The target is an antibiotic biosynthesis monooxygenase from Peptostreptococcus, possibly a single domain of it. The binder is a nanobody directed at a mostly helical patch of its surface.

Target sequence: MLTVFVRVKVKPNFEDDYVAAAKALVKSSRKELENITYDFCRIDGSDHEYCFVERWESYSSLEKHQASQHYIDAKAVFEELVEDIQTTIGEMI

Starting nanobody: EVQLVESGGGLVQPGGSLTLSCAASGSVFGLTRMAWYRQAPGKKRELVAGIFRSGNTLYMDSVKGRFTISRDNAKNSVYLQMNSLRAEDTAVYYCAAIEIPDGELHLYWGQGTLVTVSS

Predicted structure:
Amino acid sequence: MLTVFVRVKVKPNFEDDYVAAAKALVKSSRKELENITYDFCRIDGSDHEYCFVERWESYSSLEKHQASQHYIDAKAVFEELVEDIQTTIGEMI
Amino acid sequence: EVQLVESGGGLVQPGGSLTLSCAASGSVFGLTRMAWYRQAPGKKRELVAGIFRSGNTLYMDSVKGRFTISRDNAKNSVYLQMNSLRAEDTAVYYCAAIEIPDGELHLYWGQGTLVTVSS
């Protein structure tokens, strides 16, 4: 079981556009059979920072997610809206 | 399903101008972003310009001041006015659009139109 934490800093004035695309990614990702949770959050105390908190059954599940059309489509939009992305992956013990 | 129909590509001399047009048809729900991408031989496809329903626009650095993206929401269309064209602008240009029907993102691509800038 994996936990994926993605922290994102969004370009000023593009927050609403980012949030719309991110919510769509959440909805599609939650339909994947091997997705356990997929949450999108605003970082408390910031107007421009967000995170995804994801749980997947395995590394294979995460690879399938990243190869999915809904992920590829969302990533194409996100790459132009963000200033920084940081990803941390942990295995549950 | 949305289909994108592109027009306006062609051969132009350096310093010339060209207007690309792209219209979305089919079962259009409501386009959120429309954009132009380009791909030169041997290079990866890159965003040239994008325009959101909010009116926000993005441009790659090398085209700022020369290219202008605009949209007509009533016609589900996006335009790219390209001025002061250079040899480095030679590429296949692709129209792209997204919509979020039922809360899920769908990205659509046109077939591409060739722009050649050559003396």
């Amino acid at each position: 079981m994996l936990t994926v934490f993605v922290r994102v800093k969004v370009k000023p004035n593009f927050e609403d556009d980012y949030v719309a695309a991110a919510k769509a990614l959440v909805k599609s990702s939650r339909k994947e059979l091997e997705n356990i949770t997929y949450d999108f959050c605003r970082i408390d105390g910031s107007d421009h920072e967000y995170c995804f908190v994801e749980r997947w059954e395995s590394y294979s599940s995460l690879e399938k997610h990243q190869a999915s059309q809904h992920y590829i489509d969302a990533k194409a939009v996100f790459e132009e809206l963000v200033e920084d992305i940081q990803t941390t992956i942990g295995e549950m013990i | 399903e949305v289909q994108l129909v592109e027009s306006g590509g062609g051969l132009v001399q350096p310093g010339g101008s060209l207007t690309l047009s792209c219209a979305a048809s089919g079962s259009v729900f409501g386009l959120t972003r429309m954009a132009w991408y380009r791909q030169a031989p041997g290079k990866k496809r890159e965003l040239v310009a994008g325009i959101f329903r909010s009116g926000n626009t993005l441009y790659m650095d090398s085209v700022k001041g020369r290219f202008t993206i605009s949209r007509d929401n009533a016609k589900n269309s996006v335009y790219l006015q390209m001025n002061s064209l250079r040899a480095e602008d030679t590429a296949v240009y692709y129209c792209a659009a997204i919509e979020i029907p039922d809360g899920e993102l769908h990205l659509y691509w046109g077939q591409g139109t060739l722009v050649t800038v050559s003396s």

The site combines nonpolar target residues (F14, A20, A21, A24, V77, L81) with polar and charged ones (including N13, D17, K23, K27, S28, K31, D73, E80). Numbering runs sequentially along each chain rather than by an antibody scheme, and residues below belong to the binder unless marked as the target's. All structures and effects on binding are computed estimates, with no experimental test behind them.

## Design 1

Q: What do F to I at position 52 (CDR2) and I to T at position 100 (CDR3) do to the starting nanobody?

A: Predicted affinity decreases sharply. F52 originally rests against target F14, D17 and L81, and I100 against target A20 and A24. The variant cannot be placed reliably. Both substitutions remove nonpolar surface, and either could be responsible.

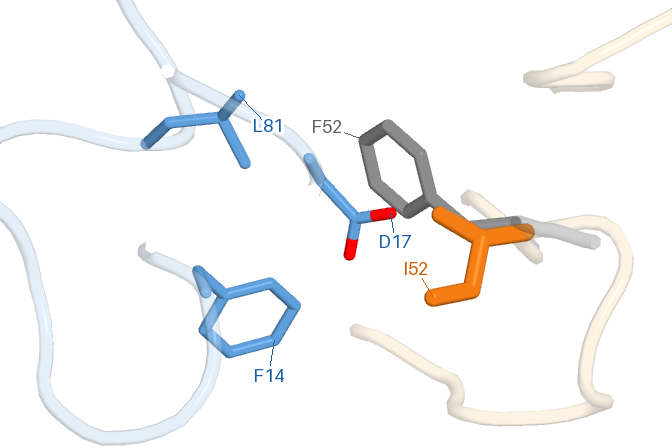
F to I at position 52 is overlaid on the earlier pose near target F14, D17 and L81, with the old side chain gray, the new orange and the target blue. Here and below, any dashes link polar atoms that lie close in one sampled model; the text follows the consensus of the predictions, so the two can differ.

## Design 2

Q: How about R to V at position 33 (CDR1) with L to N at position 105 (CDR3)?

A: Predicted affinity falls steeply, and no dependable pose emerges. R33 only grazes target V77, whereas L105 lies against target A21 and D73. Making position 105 polar is a plausible cause, though it is not isolated.

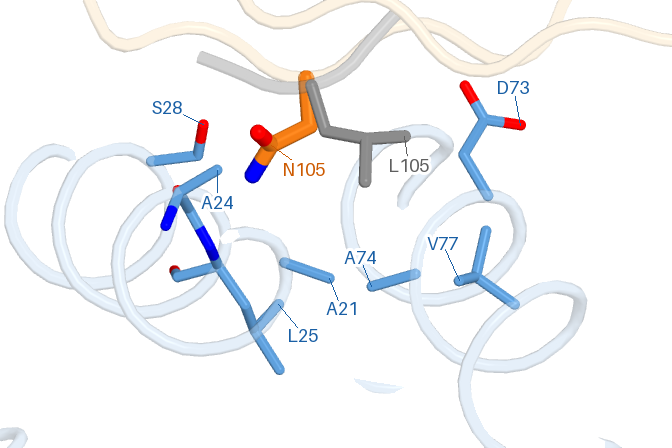
L to N at position 105 is overlaid on the earlier pose near target A21, D73 and V77.

## Design 3

Q: What follows from E to S at position 104, in CDR3?

A: Predicted affinity decreases. E104 leans on target K27 and forms a salt bridge with target K31. Short, neutral serine keeps only faint contacts, suggesting that reach and charge matter here.

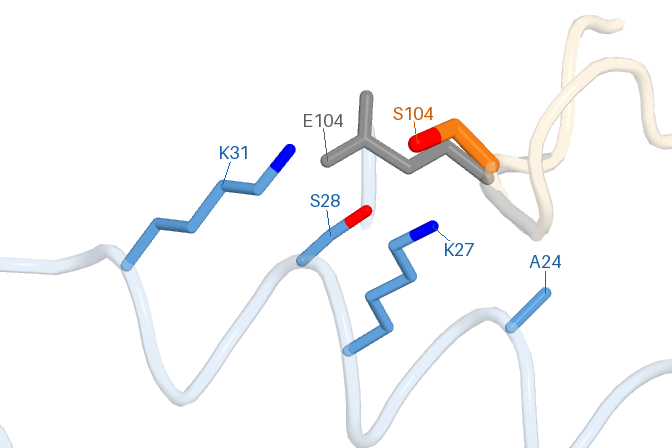
E to S at position 104 appears beside target K27, S28 and K31.

## Design 4

Q: What about L to D at position 58 (CDR2) with E to I at position 104?

A: The pair lowers predicted affinity. Position 58 trades packing against target F14 and E80 for a salt bridge to target K11. I104 still meets target K27 but cannot pair with target K31. The new bridge apparently does not repay these losses.

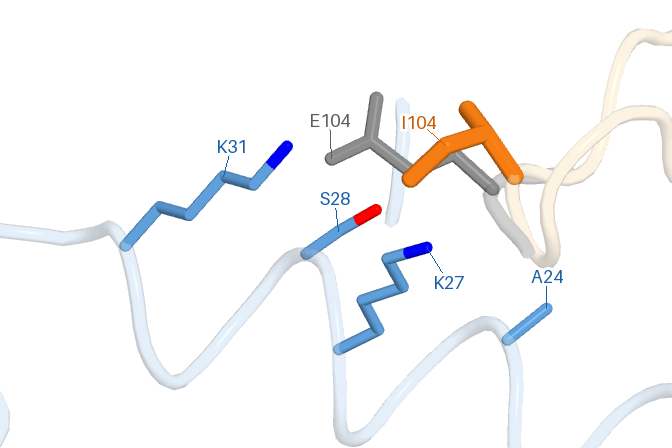
E to I at position 104 is shown with target K27 and K31.

## Design 5

Q: How does G to R at position 103, in CDR3, fare?

A: Predicted affinity decreases. Glycine just brushes the helix. Arginine packs against target K27 but brings positive charge near target K23, probably causing repulsion. N56 also loses its hydrogen bond to target D17, and I100 its packing with target A24.

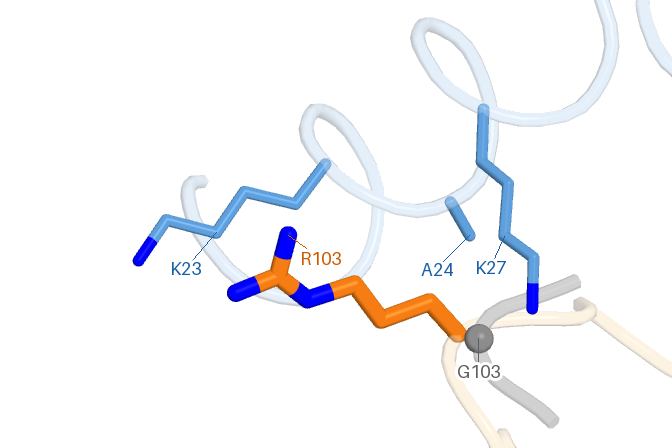
G to R at position 103 is drawn with target K23, A24 and K27.

## Design 6

Q: What happens with I to V at position 98, in CDR3?

A: Predicted affinity increases, and this design replaces the start as the current lead. The smaller valine touches target V77 more lightly, and N56 loses its hydrogen bond to target D17, so the contacts do not explain the gain.

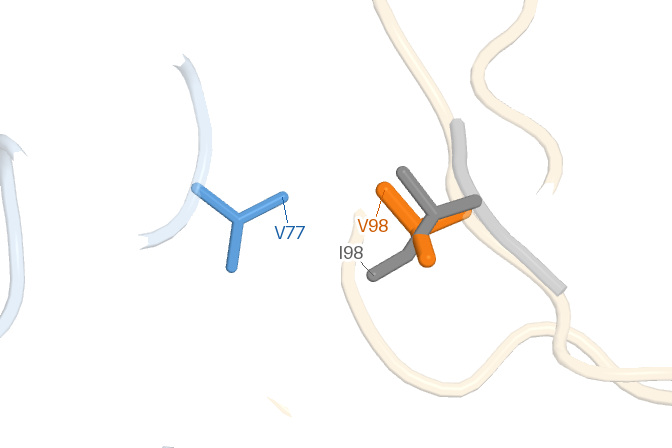
I to V at position 98 appears beside target V77.

## Design 7

Q: What does S to N at position 54, in CDR2, do?

A: It decreases predicted affinity relative to the current lead. Serine lightly touches target D17, while asparagine finds no lasting contact in this setting, which may account for the loss.

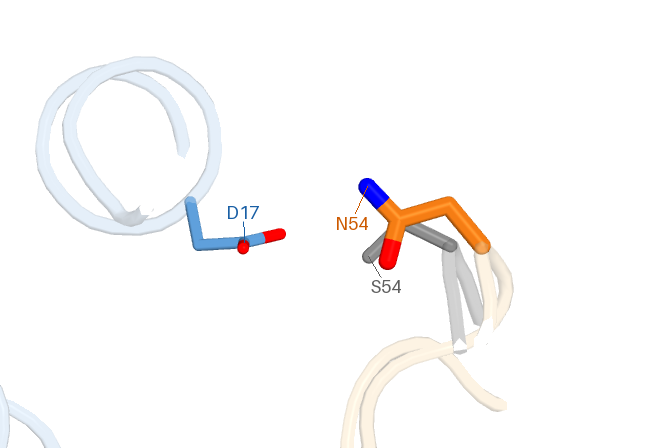
S to N at position 54 is shown with target D17.

## Design 8

Q: What comes of R to N at position 33, T to V at position 57 (CDR2) and L to V at position 58?

A: Predicted affinity drops greatly. The current lead's salt bridge from R33 to target E80 disappears, and the shorter V58 reaches target F14 but no longer E80. Position 57 still skims target F14, while I100 loses packing with target A24. Withdrawal from target E80 may contribute, but no single cause is isolated.

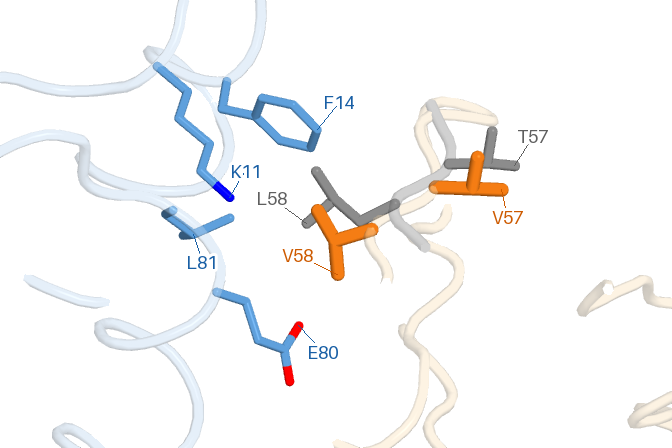
L to V at position 58 and T to V at position 57 appear with target F14 and E80.

## Design 9

Q: And I to E at position 100?

A: A large decrease in predicted affinity follows, with no reliable pose. Isoleucine covers target A20 and A24, whose methyl groups offer a carboxylate no partner, so burying glutamate there is probably costly.

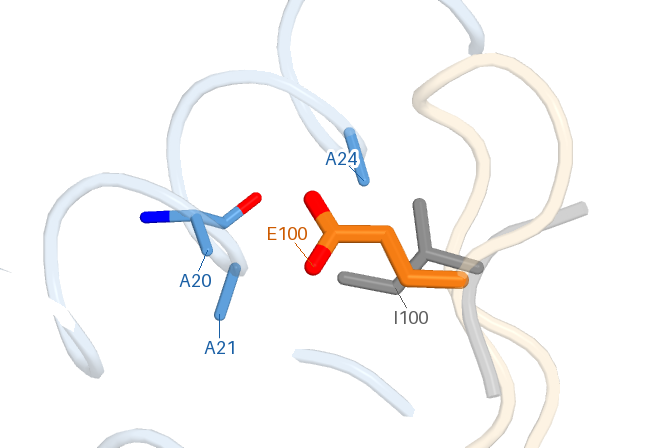
I to E at position 100 is overlaid on the earlier pose near target A20, A21 and A24.

## Design 10

Q: How do V to T at position 28 (CDR1), R to Y at position 33 and F to Y at position 52 fare together?

A: Predicted affinity is essentially unchanged, so the current lead stays. Position 28 remains off the interface, Y52 keeps phenylalanine's packing, and Y33 gives up the bridge to target E80. Hydrogen bonds form from N56 to target D17 and from the L107 backbone to target D73. L105 gains packing with target V77 as I100 loses it with target A20. These changes may cancel.

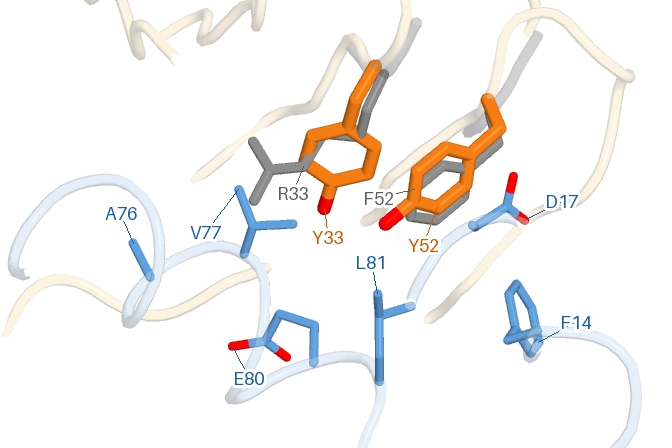
F to Y at position 52 and R to Y at position 33 appear with target F14, D17, E80 and L81.

## Design 11

Q: What is the effect of L to N at position 107, in CDR3?

A: Predicted affinity decreases. Both side chains lie against target D73, and N56 regains its bond to target D17, leaving the loss unexplained by contacts.

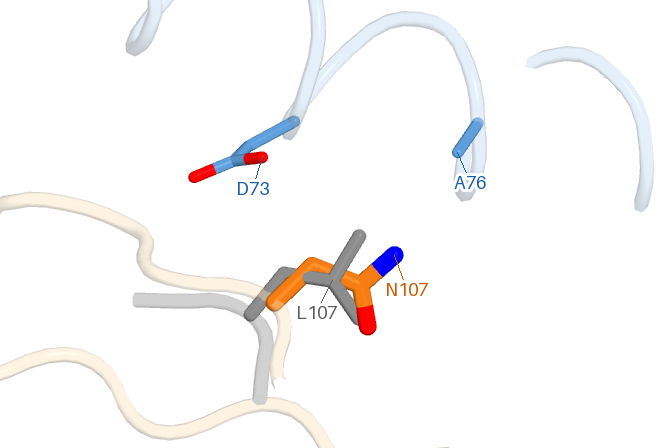
L to N at position 107 is drawn with target D73 and A76.

## Design 12

Q: What about R to Y at position 33, F to Y at position 52 and T to L at position 57?

A: Predicted affinity increases, and all three join V98 in the current lead. Y52 retains packing with target F14, D17 and L81, and N56 recovers its bond to target D17. The position 33 salt bridge and L58 packing with target E80 are lost, so they seem dispensable here. L57 only grazes target F14, and because design 10 also differs at position 28, leucine cannot take sole credit.

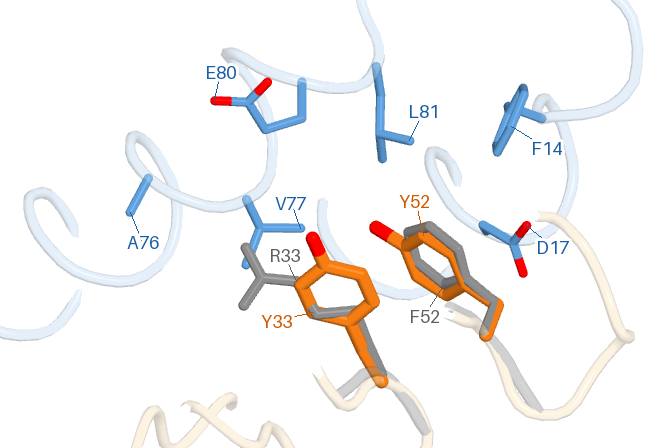
F to Y at position 52 and R to Y at position 33 are shown with target F14, D17, E80 and L81.

## Design 13

Q: What happens when S to N at position 54 accompanies P to A at position 101 (CDR3)?

A: Predicted affinity holds about level, and neither is kept. Here N54 hydrogen-bonds to target D17, while position 101 stays out of contact. V98 gains packing with target V77 and L107 a backbone bond to target D73, without net benefit.

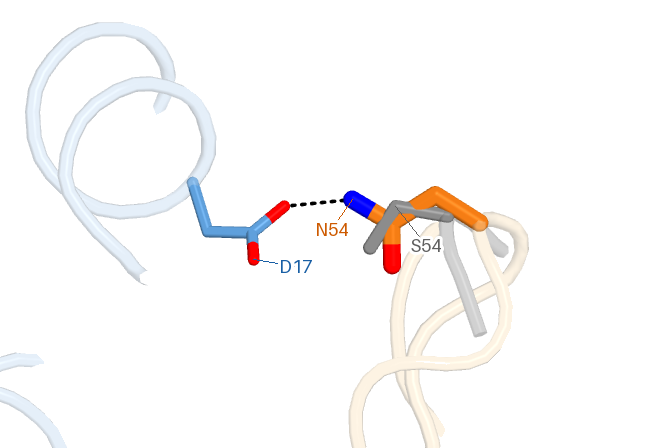
S to N at position 54 appears beside target D17.

## Design 14

Q: How does V to T at position 28 combine with P to A at position 101?

A: Together they increase predicted affinity, making this the current lead. Neither position steadily touches the target, before or after. Yet hydrogen bonds appear from S54 to target D17, E104 to target S28 and the L107 backbone to target D73, suggesting an indirect effect on loop shape.

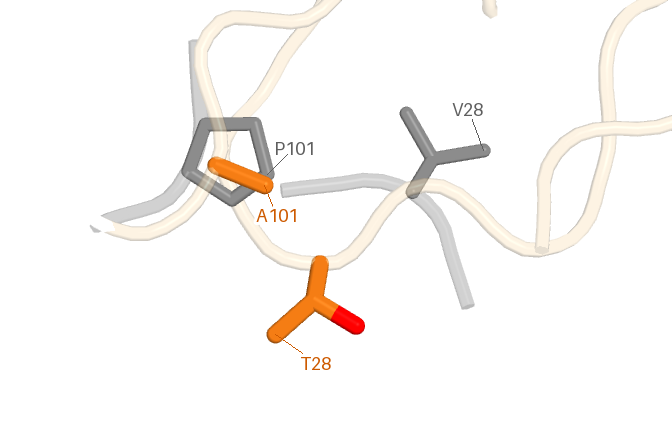
V to T at position 28 and P to A at position 101 are shown, with no target residue near enough to draw.

## Design 15

Q: What do S to I at position 54, N to L at position 56 (CDR2) and H to N at position 106 (CDR3) do?

A: Predicted affinity decreases sharply, and the binder's placement becomes uncertain. In the current lead, S54 and N56 hydrogen-bond to target D17, and N56 also to the target N13 backbone. Nonpolar side chains cannot do this, a likelier cause than losing H106's faint contact with target D73.

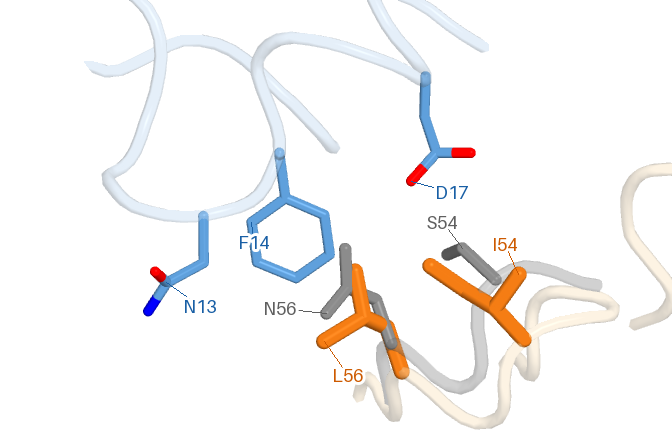
N to L at position 56 and S to I at position 54 appear with target N13, F14 and D17.

## Design 16

Q: What results from Y to N at position 52, L to Q at position 57 and I to L at position 100?

A: Predicted affinity goes down. N52 hydrogen-bonds to target D17 and the target N13 backbone, but S54 and N56 lose their bonds there. Position 52 also leaves target L81, while Y33 gains packing with target F14 and L81. Q57 and L100 keep their predecessors' contacts. The rearranged network may be a poorer substitute.

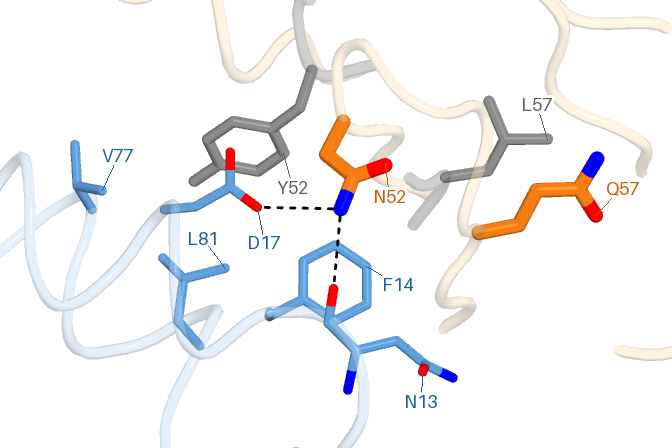
Y to N at position 52 and L to Q at position 57 appear with target N13, F14, D17 and L81.

## Design 17

Q: How does L to F at position 105 fare?

A: Predicted affinity decreases. Phenylalanine keeps leucine's contacts with target A21, D73 and V77 and adds target A24 and A74, but L107 loses its backbone bond to target D73. The larger ring may displace the neighboring backbone.

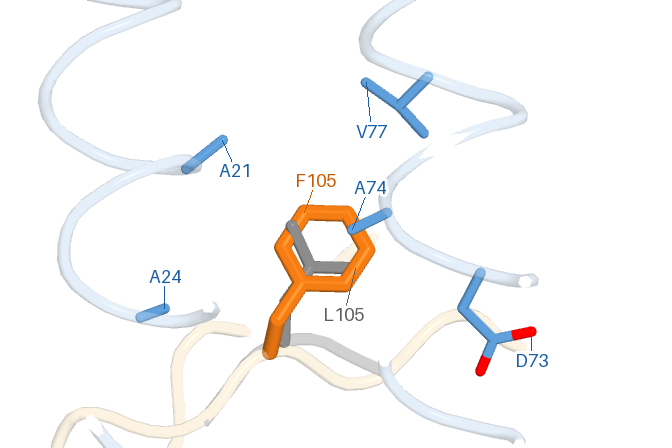
L to F at position 105 is drawn with target A21, A24, D73, A74 and V77.

## What this target wants

Design 14 is the best overall, with a confidently modeled interface and far higher predicted affinity than the start. It carries T28, Y33, Y52, L57, V98 and A101.

Final sequence: EVQLVESGGGLVQPGGSLTLSCAASGSTFGLTYMAWYRQAPGKKRELVAGIYRSGNLLYMDSVKGRFTISRDNAKNSVYLQMNSLRAEDTAVYYCAAVEIADGELHLYWGQGTLVTVSS

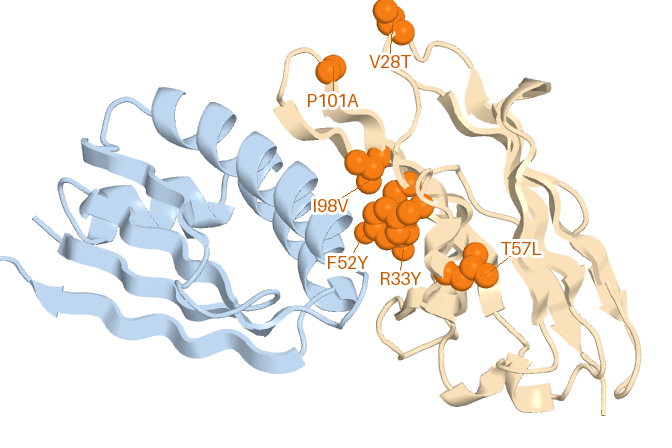
The final complex shows the target in pale blue and the binder in pale orange, with substituted side chains as orange spheres.

In CDR2, the predictions favor an aromatic residue at position 52 against target F14, D17 and L81, with S54 and N56 hydrogen-bonding to target D17. Nearby, L58 covers target F14 and framework L47 meets target E80. In CDR3, they favor a nonpolar residue at 100 over target A20, glutamate at 104 facing target K27, S28 and K31, and leucines at 105 and 107 around target D73. Backbone hydrogen bonds tie D102 to target K27 and L107 to target D73.

The predictions disfavor negative charge at 100, arginine at 103, serine at 104, phenylalanine at 105 and asparagine at 107. Combined substitutions also argue against nonpolar residues at 54 and 56. Extra contacts do not reliably raise predicted affinity, and substitutions away from the interface can help.